Q: Which surface of the target does this binder cover?

A: The target is a bacterial DUF4160 domain-containing protein, and the binder, a nanobody, covers a patch of strands and adjoining loops rich in aromatic and charged side chains. Every structure and outcome here is a computed prediction, not an assay result.

Q: Here is the target: MPTILKKGGYRFLFYSNEGFEPCHIHVIGQGGEAKFWIPSCQLVWSYNLNANQLKQILGIIKGNKQFFKEKWDEYFHRRTN

And the starting nanobody, numbered sequentially rather than by an antibody scheme: QVQLQESGGGLVQPGGSLRLSCAASGSISGHYEIGWYRQAPGKQREPVAISYTEDIAIYAEPVKGRFTISRDNAQNKVYLQMNSLKPEDTAVYYCWLRRFFGGDSSWGQGTQVTVSS

Structure prediction before any mutation:
Amino acid sequence: MPTILKKGGYRFLFYSNEGFEPCHIHVIGQGGEAKFWIPSCQLVWSYNLNANQLKQILGIIKGNKQFFKEKWDEYFHRRTN
Amino acid sequence: QVQLQESGGGLVQPGGSLRLSCAASGSISGHYEIGWYRQAPGKQREPVAISYTEDIAIYAEPVKGRFTISRDNAQNKVYLQMNSLKPEDTAVYYCWLRRFFGGDSSWGQGTQVTVSS
């Protein structure tokens, strides 16, 4: 799974997708994981991350949502075969 | 390693209903991504429904309004209620889940659903 961004002690990445899920980003760090929809930045789920950690993550996602959307389209549209 | 076993497949007439069950060997409570895929003869395996939490799920467009995914975390089961079945729903249906931290997907062995007069 490619890392799309590293920031604030977190890795932001895509898992494999079969063209079904809406655009999203997975975040791993500090012993936890979360998933957010893009571009809405809505939390889908989180594991082992407290409110302050999620607030920091959300700030990073909001600042990079266009970048994540562009990388999502590049990564998954190339797999339309 | 979580193991998945489907049940509830069978032969049904168009317009009928079936309820698929998937039993997991480990806990599914919390934040697992759990769902159903299907593979029709001569086609690639495709997603049908994914449950993220008890409150959040998504559905493939051909099944929206007809299929409902649900969880029973106490029994470590996930279900697919399939209503208004059509011949094009004929496929092997697979239970699927993904683990945390870049974890691998787990697949069941599949259960056949045949919708035919």
């Amino acid at each position: 799974m490619p890392t799309i961004l590293k920031k604030g002690g977190y890795r932001f990445l895509f898992y494999s997708n079969e063209g079904f899920e809406p655009c999203h980003i997975h975040v791993i760090g500090q012993g936890g994981e979360a998933k957010f929809w893009i571009p809405s930045c809505q939390l889908v789920w989180s594991y082992n991350l407290n409110a302050n950690q999620l607030k920091q993550i959300l700030g990073i996602i909001k600042g990079n949502k266009q970048f994540f959307k562009e990388k999502w389209d590049e990564y998954f549209h190339r797999r339309t075969n | 390693q979580v193991q998945l076993q489907e049940s509830g497949g069978g032969l049904v007439q168009p317009g009928g209903s079936l309820r698929l069950s998937c039993a997991a060997s480990g806990s599914i409570s919390g934040h697992y991504e759990i769902g159903w895929y299907r593979q029709a003869p001569g086609k690639q395996r495709e997603p049908v429904a994914i449950s993220y939490t008890e409150d959040i799920a998504i559905y493939a467009e051909p099944v929206k309004g007809r299929f409902t995914i649900s969880r029973d975390n106490a029994q470590n089961k996930v279900y697919l209620q399939m209503n208004s079945l059509k011949p094009e729903d004929t496929a092997v249906y697979y239970c699927w889940l993904r683990r945390f931290f870049g974890g691998d997907s787990s697949w069941g062995q599949g259960t056949q659903v045949t919708v035919s007069s």

Each round makes swaps in the binder's parent sequence, the best design so far. What do Thr53Gly and Phe100Asp do?

A: Together they are predicted to impair binding. Phe100 in CDR3 rests against the target's Trp45 and Tyr47, whereas Asp100 only grazes the target's Glu33. Gly53 in CDR2 gives up a faint touch on target Val44. The lost aromatic packing may matter, but neither swap is isolated.

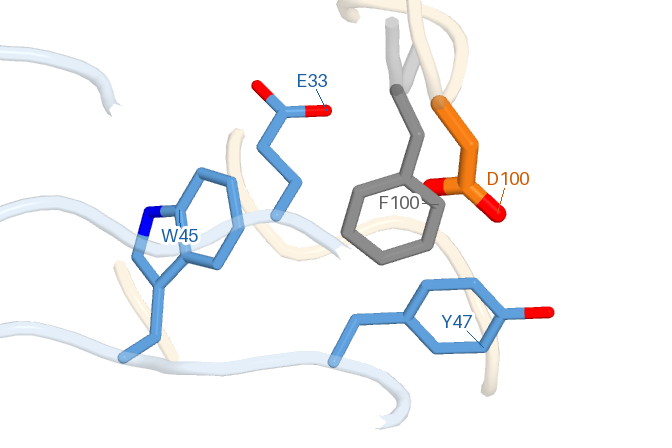
Phe100Asp near target Glu33, Trp45 and Tyr47, with the old side chain gray, the new one orange and target residues blue. Dashes in these pictures mark polar contacts in a single prediction; the text counts only contacts that most of the models share.

Q: What about Glu33Asn, Tyr52Arg, Tyr59Asn and Arg98Asp?

A: This set is predicted to be very harmful, leaving no reliable pose. In the parent, the binder's Glu33 in CDR1 forms a salt bridge with target Lys35, while Tyr52 in CDR2 and Arg98 in CDR3 both engage target Glu21. Tyr59 only brushes target Phe20. Upsetting so many charges is a plausible cause.

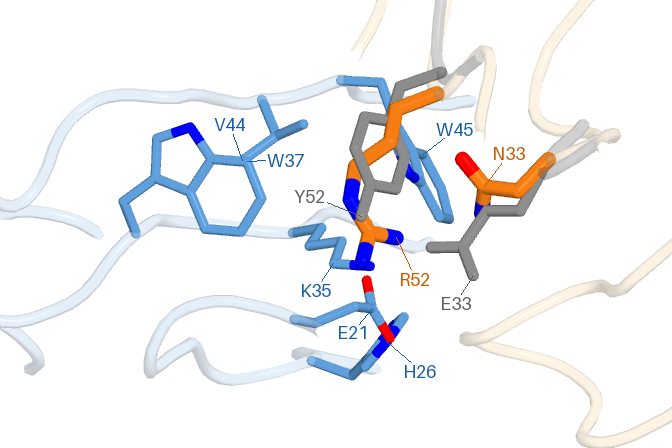
Tyr52Arg and Glu33Asn laid onto the parent's pose, near target Glu21, Lys35, Trp37 and Trp45.

Q: And Thr53Tyr?

A: It is predicted to be harmful. A faint contact with target Val44 becomes an equally faint one with Trp45, which does little to explain the setback.

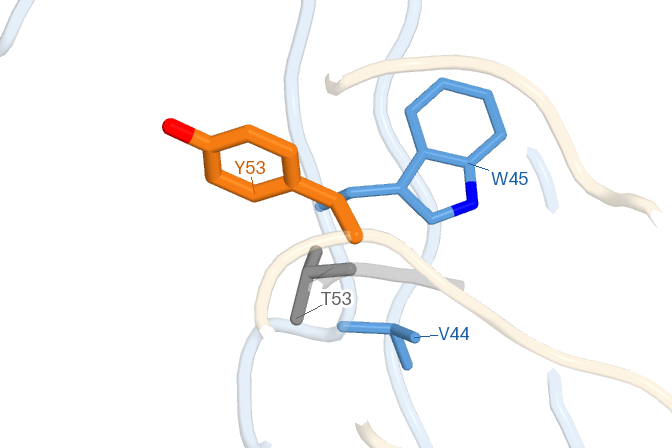
Thr53Tyr beside target Val44 and Trp45.

Q: How do Ala57Thr and Phe101Gly fare?

A: They are predicted to impair binding severely. Position 57 in CDR2 has no lasting contact either way. Phe101 in CDR3 lies against the target's Ile28, Gly31, Gly32, Glu33 and Tyr47; glycine keeps only the backbone hydrogen bond to that Glu33. The binder's Arg98 also loses its salt bridge.

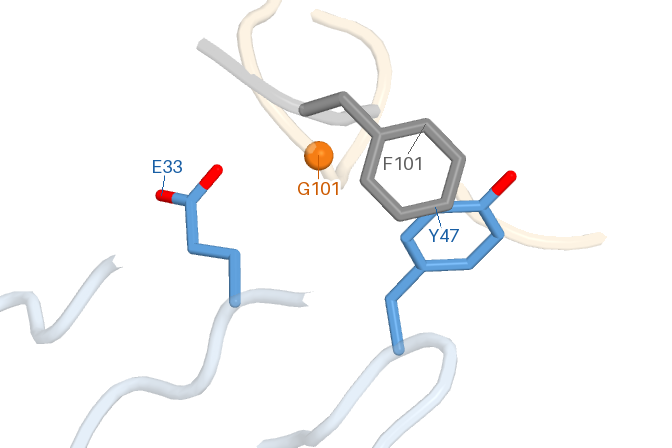
Phe101Gly near target Glu33 and Tyr47, with the old binder laid onto the new pose.

Q: What does Arg98Gln do alone?

A: The swap is predicted to be harmful. Arginine leans on target Tyr15 and pairs with Glu21, while the shorter, neutral glutamine holds neither. The binder's Glu33 and Tyr52 also lose packing on target Trp45, suggesting that arginine steadies the wider interface.

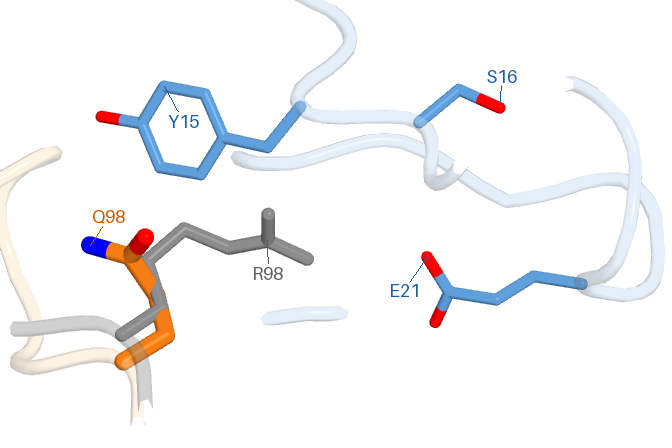
Arg98Gln with target Tyr15, Ser16 and Glu21.

Q: And Gly102Leu, in CDR3?

A: Leucine is predicted to impair binding. Glycine skims target Tyr15 and Ile28, but leucine finds no stable partner, and neighboring Phe101 slips off target Gly31. The loop may need glycine's flexibility.

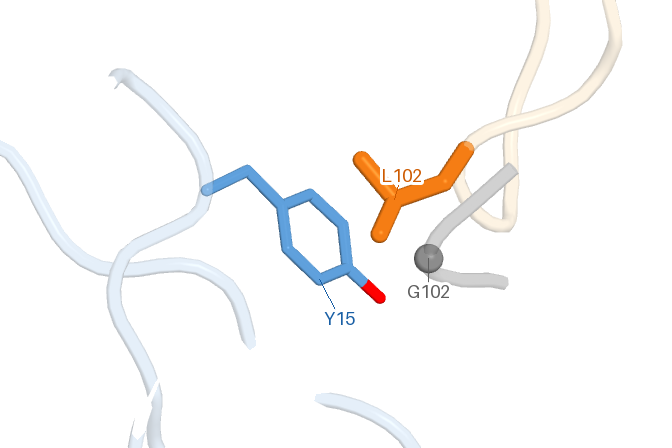
Gly102Leu near target Tyr15.

Q: What happens with Phe100Trp and Phe101Gly?

A: The pair is predicted to be harmful. Trp100 keeps the packing on target Trp45 and Tyr47. Gly101 sheds the ring's contacts and makes a backbone hydrogen bond to target Tyr15 instead of Glu33. The binder's Glu33 and Ile50 lose some packing too, and the swaps' separate effects are unknown.

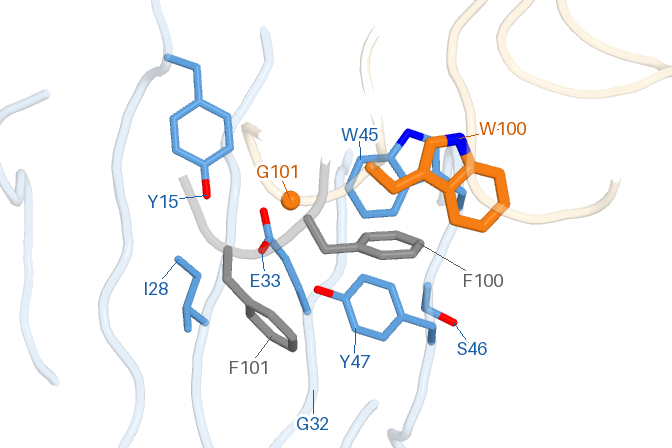
Phe101Gly and Phe100Trp among target Tyr15, Glu33, Trp45 and Tyr47.

Q: What about Tyr52Trp with Arg98Trp?

A: These are predicted to impair binding badly, and no convincing pose emerges. Tyr52 normally hydrogen-bonds to target Glu21 and nestles against Trp37, Val44 and Trp45. Tryptophan may be too bulky there, and at 98 it cannot form a salt bridge.

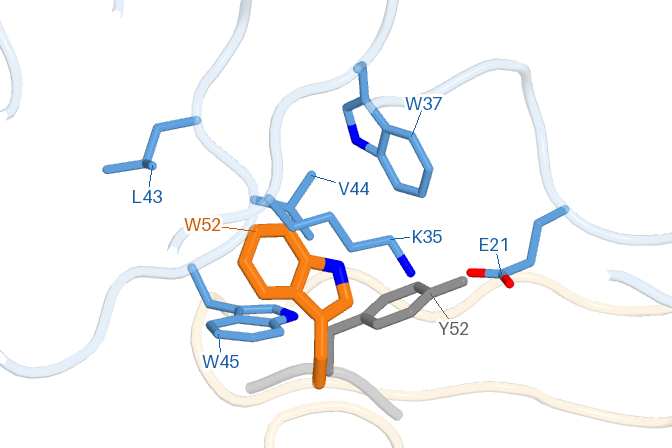
Tyr52Trp laid onto the parent's pose, near target Glu21, Trp37, Val44 and Trp45.

Q: And Arg98Thr?

A: Threonine is predicted to be harmful. Like glutamine, it loses target Tyr15 and Glu21, and the binder's Phe100 also comes away from target Tyr47. Both results suggest that this position needs reach and positive charge.

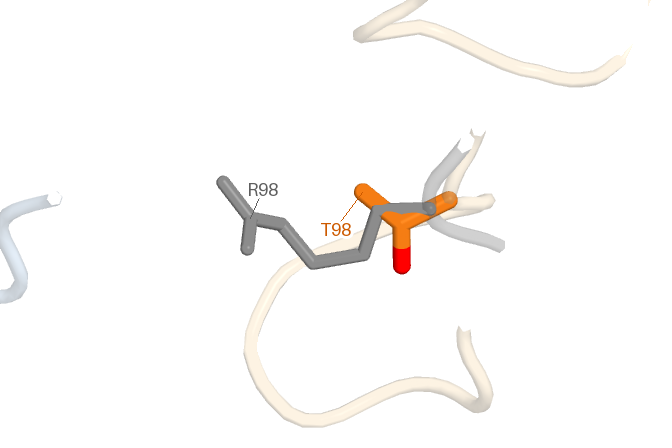
Arg98Thr, with the old binder laid onto the new pose and no target residue close enough to draw.

Q: What does Tyr52Arg do by itself?

A: It is predicted to be very harmful, with no dependable pose. Although target Glu21 is close, arginine would bring a charge against the hydrophobic Trp37 and Val44, near positive Lys35, which probably suits it poorly.

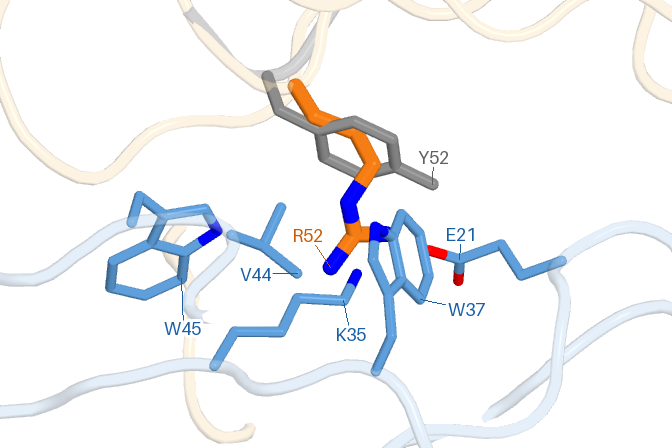
Tyr52Arg laid onto the parent's pose, near target Glu21, Lys35, Trp37 and Val44.

Q: How about Ile50Phe, Tyr52Asp, Arg98Lys and Phe101Trp?

A: The combination is predicted to impair binding greatly, and its placement is uncertain. It enlarges Phe101 and CDR2's Ile50, which sits against target Phe20 and Glu21, and shortens Arg98. Asp52 would put a negative charge beside that Glu21, though no single swap can be blamed.

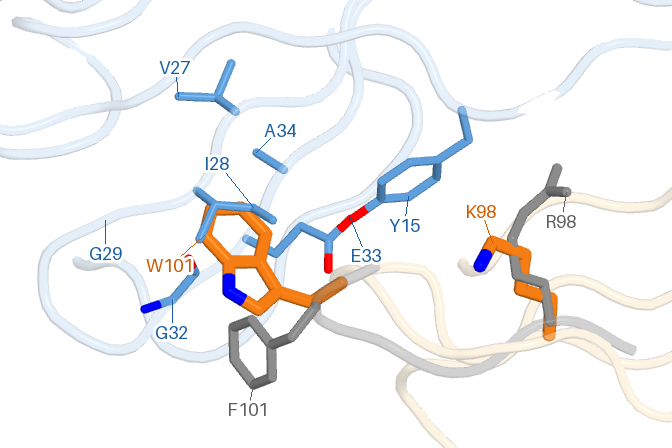
Phe101Trp and Arg98Lys laid onto the parent's pose, near target Tyr15, Ile28 and Glu33.

Q: And Ile56Pro with Phe101His?

A: They are predicted to be harmful. Pro56 in CDR2 drops a light touch on target Val44, and His101 trades phenylalanine's partners for target Tyr15 and His26. The binder's Asp55 gains a hydrogen bond to target Trp37, but Tyr52 and Arg98 lose packing, perhaps outweighing it.

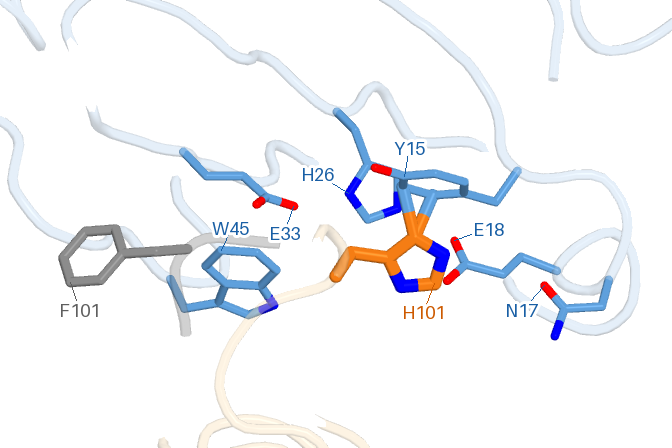
Phe101His near target Tyr15, His26 and Glu33, with the old binder laid onto the new pose.

Q: What comes of Ala57Asn, Phe100Tyr, Phe101Gly and Gly103Thr?

A: Together they are predicted to improve binding, and this becomes the parent sequence, the first to replace the start. Tyr100 retains target Trp45 and Tyr47, Gly101 makes only glancing contacts, and Asn57 and Thr103 make no persistent ones. The binder's Ile58 gains target Trp37, while its Glu33 and Ile50 lose some packing. These contacts don't explain the gain, but Phe101 evidently is dispensable in this company.

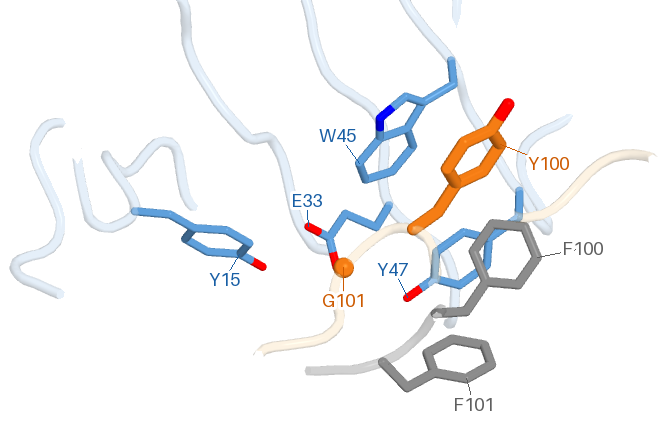
Phe101Gly and Phe100Tyr near target Tyr15, Glu33, Trp45 and Tyr47, with the old binder laid onto the new pose.

Q: What about Ile50Asp and Tyr100Phe?

A: That pair is predicted to be very harmful, giving no trustworthy pose. Phenylalanine at 100 already packed on target Trp45 and Tyr47 in the starting design. Suspicion therefore falls more on Asp50, which replaces a hydrophobic contact on target Phe20 with a charge.

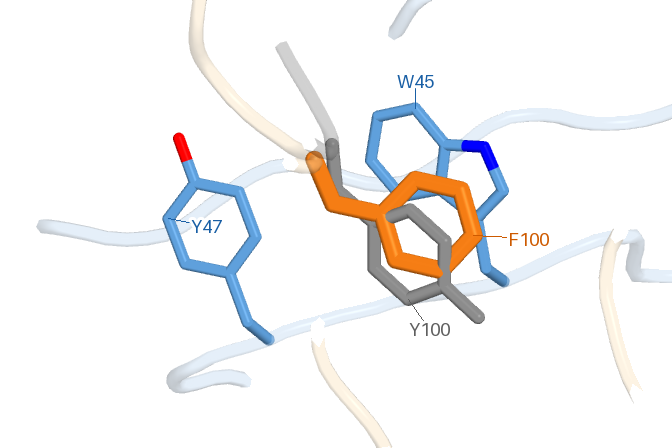
Tyr100Phe laid onto the parent's pose, beside target Trp45 and Tyr47.

Q: And Tyr52Leu?

A: Leucine is predicted to be helpful and joins the parent sequence. It keeps target Trp37 and Val44 while giving up Trp45 and the hydrogen bond to Glu21. The binder's His31 now meets target Tyr47, and its framework Tyr37 hydrogen-bonds to target Asn17, although its Ile56 leaves Val44. A compact hydrophobic side chain seems to matter more here than tyrosine's hydrogen bond.

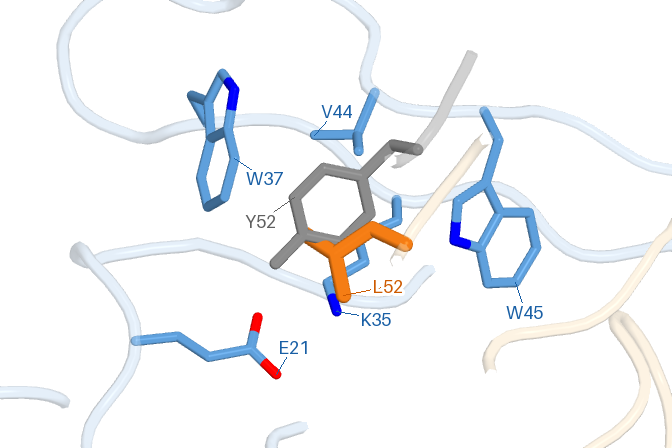
Tyr52Leu among target Glu21, Trp37, Val44 and Trp45.

Q: How do Ile58Val and Tyr59Asn fare?

A: These CDR2 swaps are predicted to improve binding, so both carry forward. Val58 keeps target Phe20 and Glu21 but releases Pro22 and Trp37, and Asn59 brushes Phe20 as tyrosine did. The binder's Ile56 regains target Val44. The loop may settle better, though neither swap can take the credit alone.

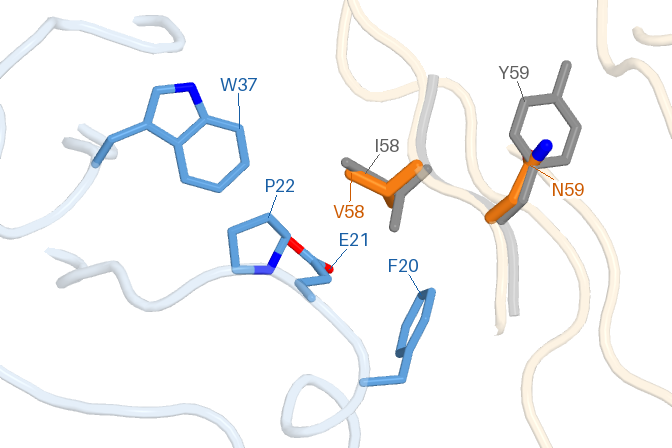
Ile58Val and Tyr59Asn near target Phe20, Glu21, Pro22 and Trp37.

Q: And Val58Leu?

A: It is predicted to impair binding, so valine stays. Both touch target Phe20 and Glu21, leaving the difference unexplained by contacts. Branching near the backbone, which valine and isoleucine share, may fit better.

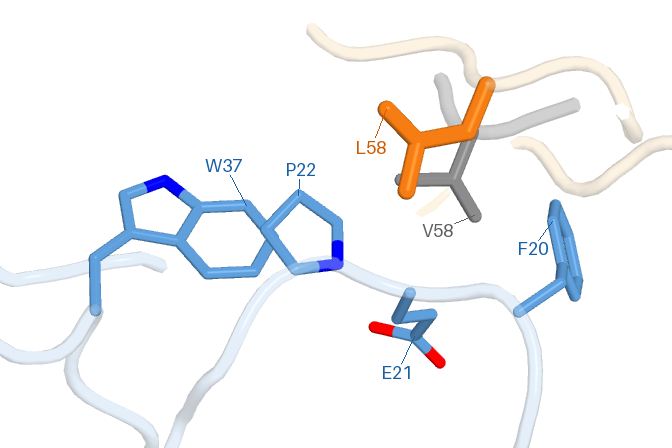
Val58Leu near target Phe20, Glu21, Pro22 and Trp37.

Q: Which design comes out best overall?

A: The one carrying Tyr52Leu, Ala57Asn, Ile58Val, Tyr59Asn, Phe100Tyr, Phe101Gly and Gly103Thr. It is predicted to bind far better than the start, with a confidently modelled interface.

Its sequence is: QVQLQESGGGLVQPGGSLRLSCAASGSISGHYEIGWYRQAPGKQREPVAISLTEDINVNAEPVKGRFTISRDNAQNKVYLQMNSLKPEDTAVYYCWLRRYGGTDSSWGQGTQVTVSS

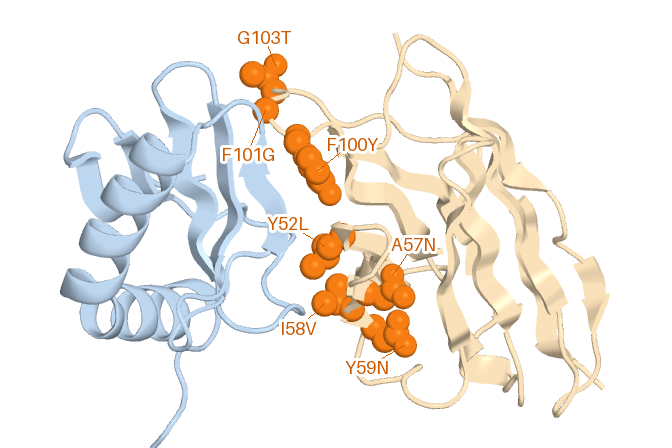
The whole final complex, with the target pale blue, the binder pale orange and side chains that differ from the start as orange spheres.

Q: So what does this target want from a binder?

A: The predictions favor hydrophobic side chains of modest size in CDR2: Ile50 and Val58 on target Phe20, and Leu52 on target Trp37 and Val44. They favor an aromatic ring at 100 against target Trp45 and Tyr47, while glycine can suffice at 101, depending on accompanying swaps.

Among polar contacts, the best design keeps the binder's Glu33 paired with target Lys35. It also keeps Arg98, which now hydrogen-bonds to target Tyr15 and forms its salt bridge with the target's Glu33.

The predictions disfavor arginine or bulky additions at 52, although tryptophan appears there only with another swap. They also disfavor shorter neutral residues at 98, tyrosine at 53, and leucine at 58 or 102. Aspartate at 50, 52 or 100 looks worth avoiding too, though that evidence comes only from combined swaps.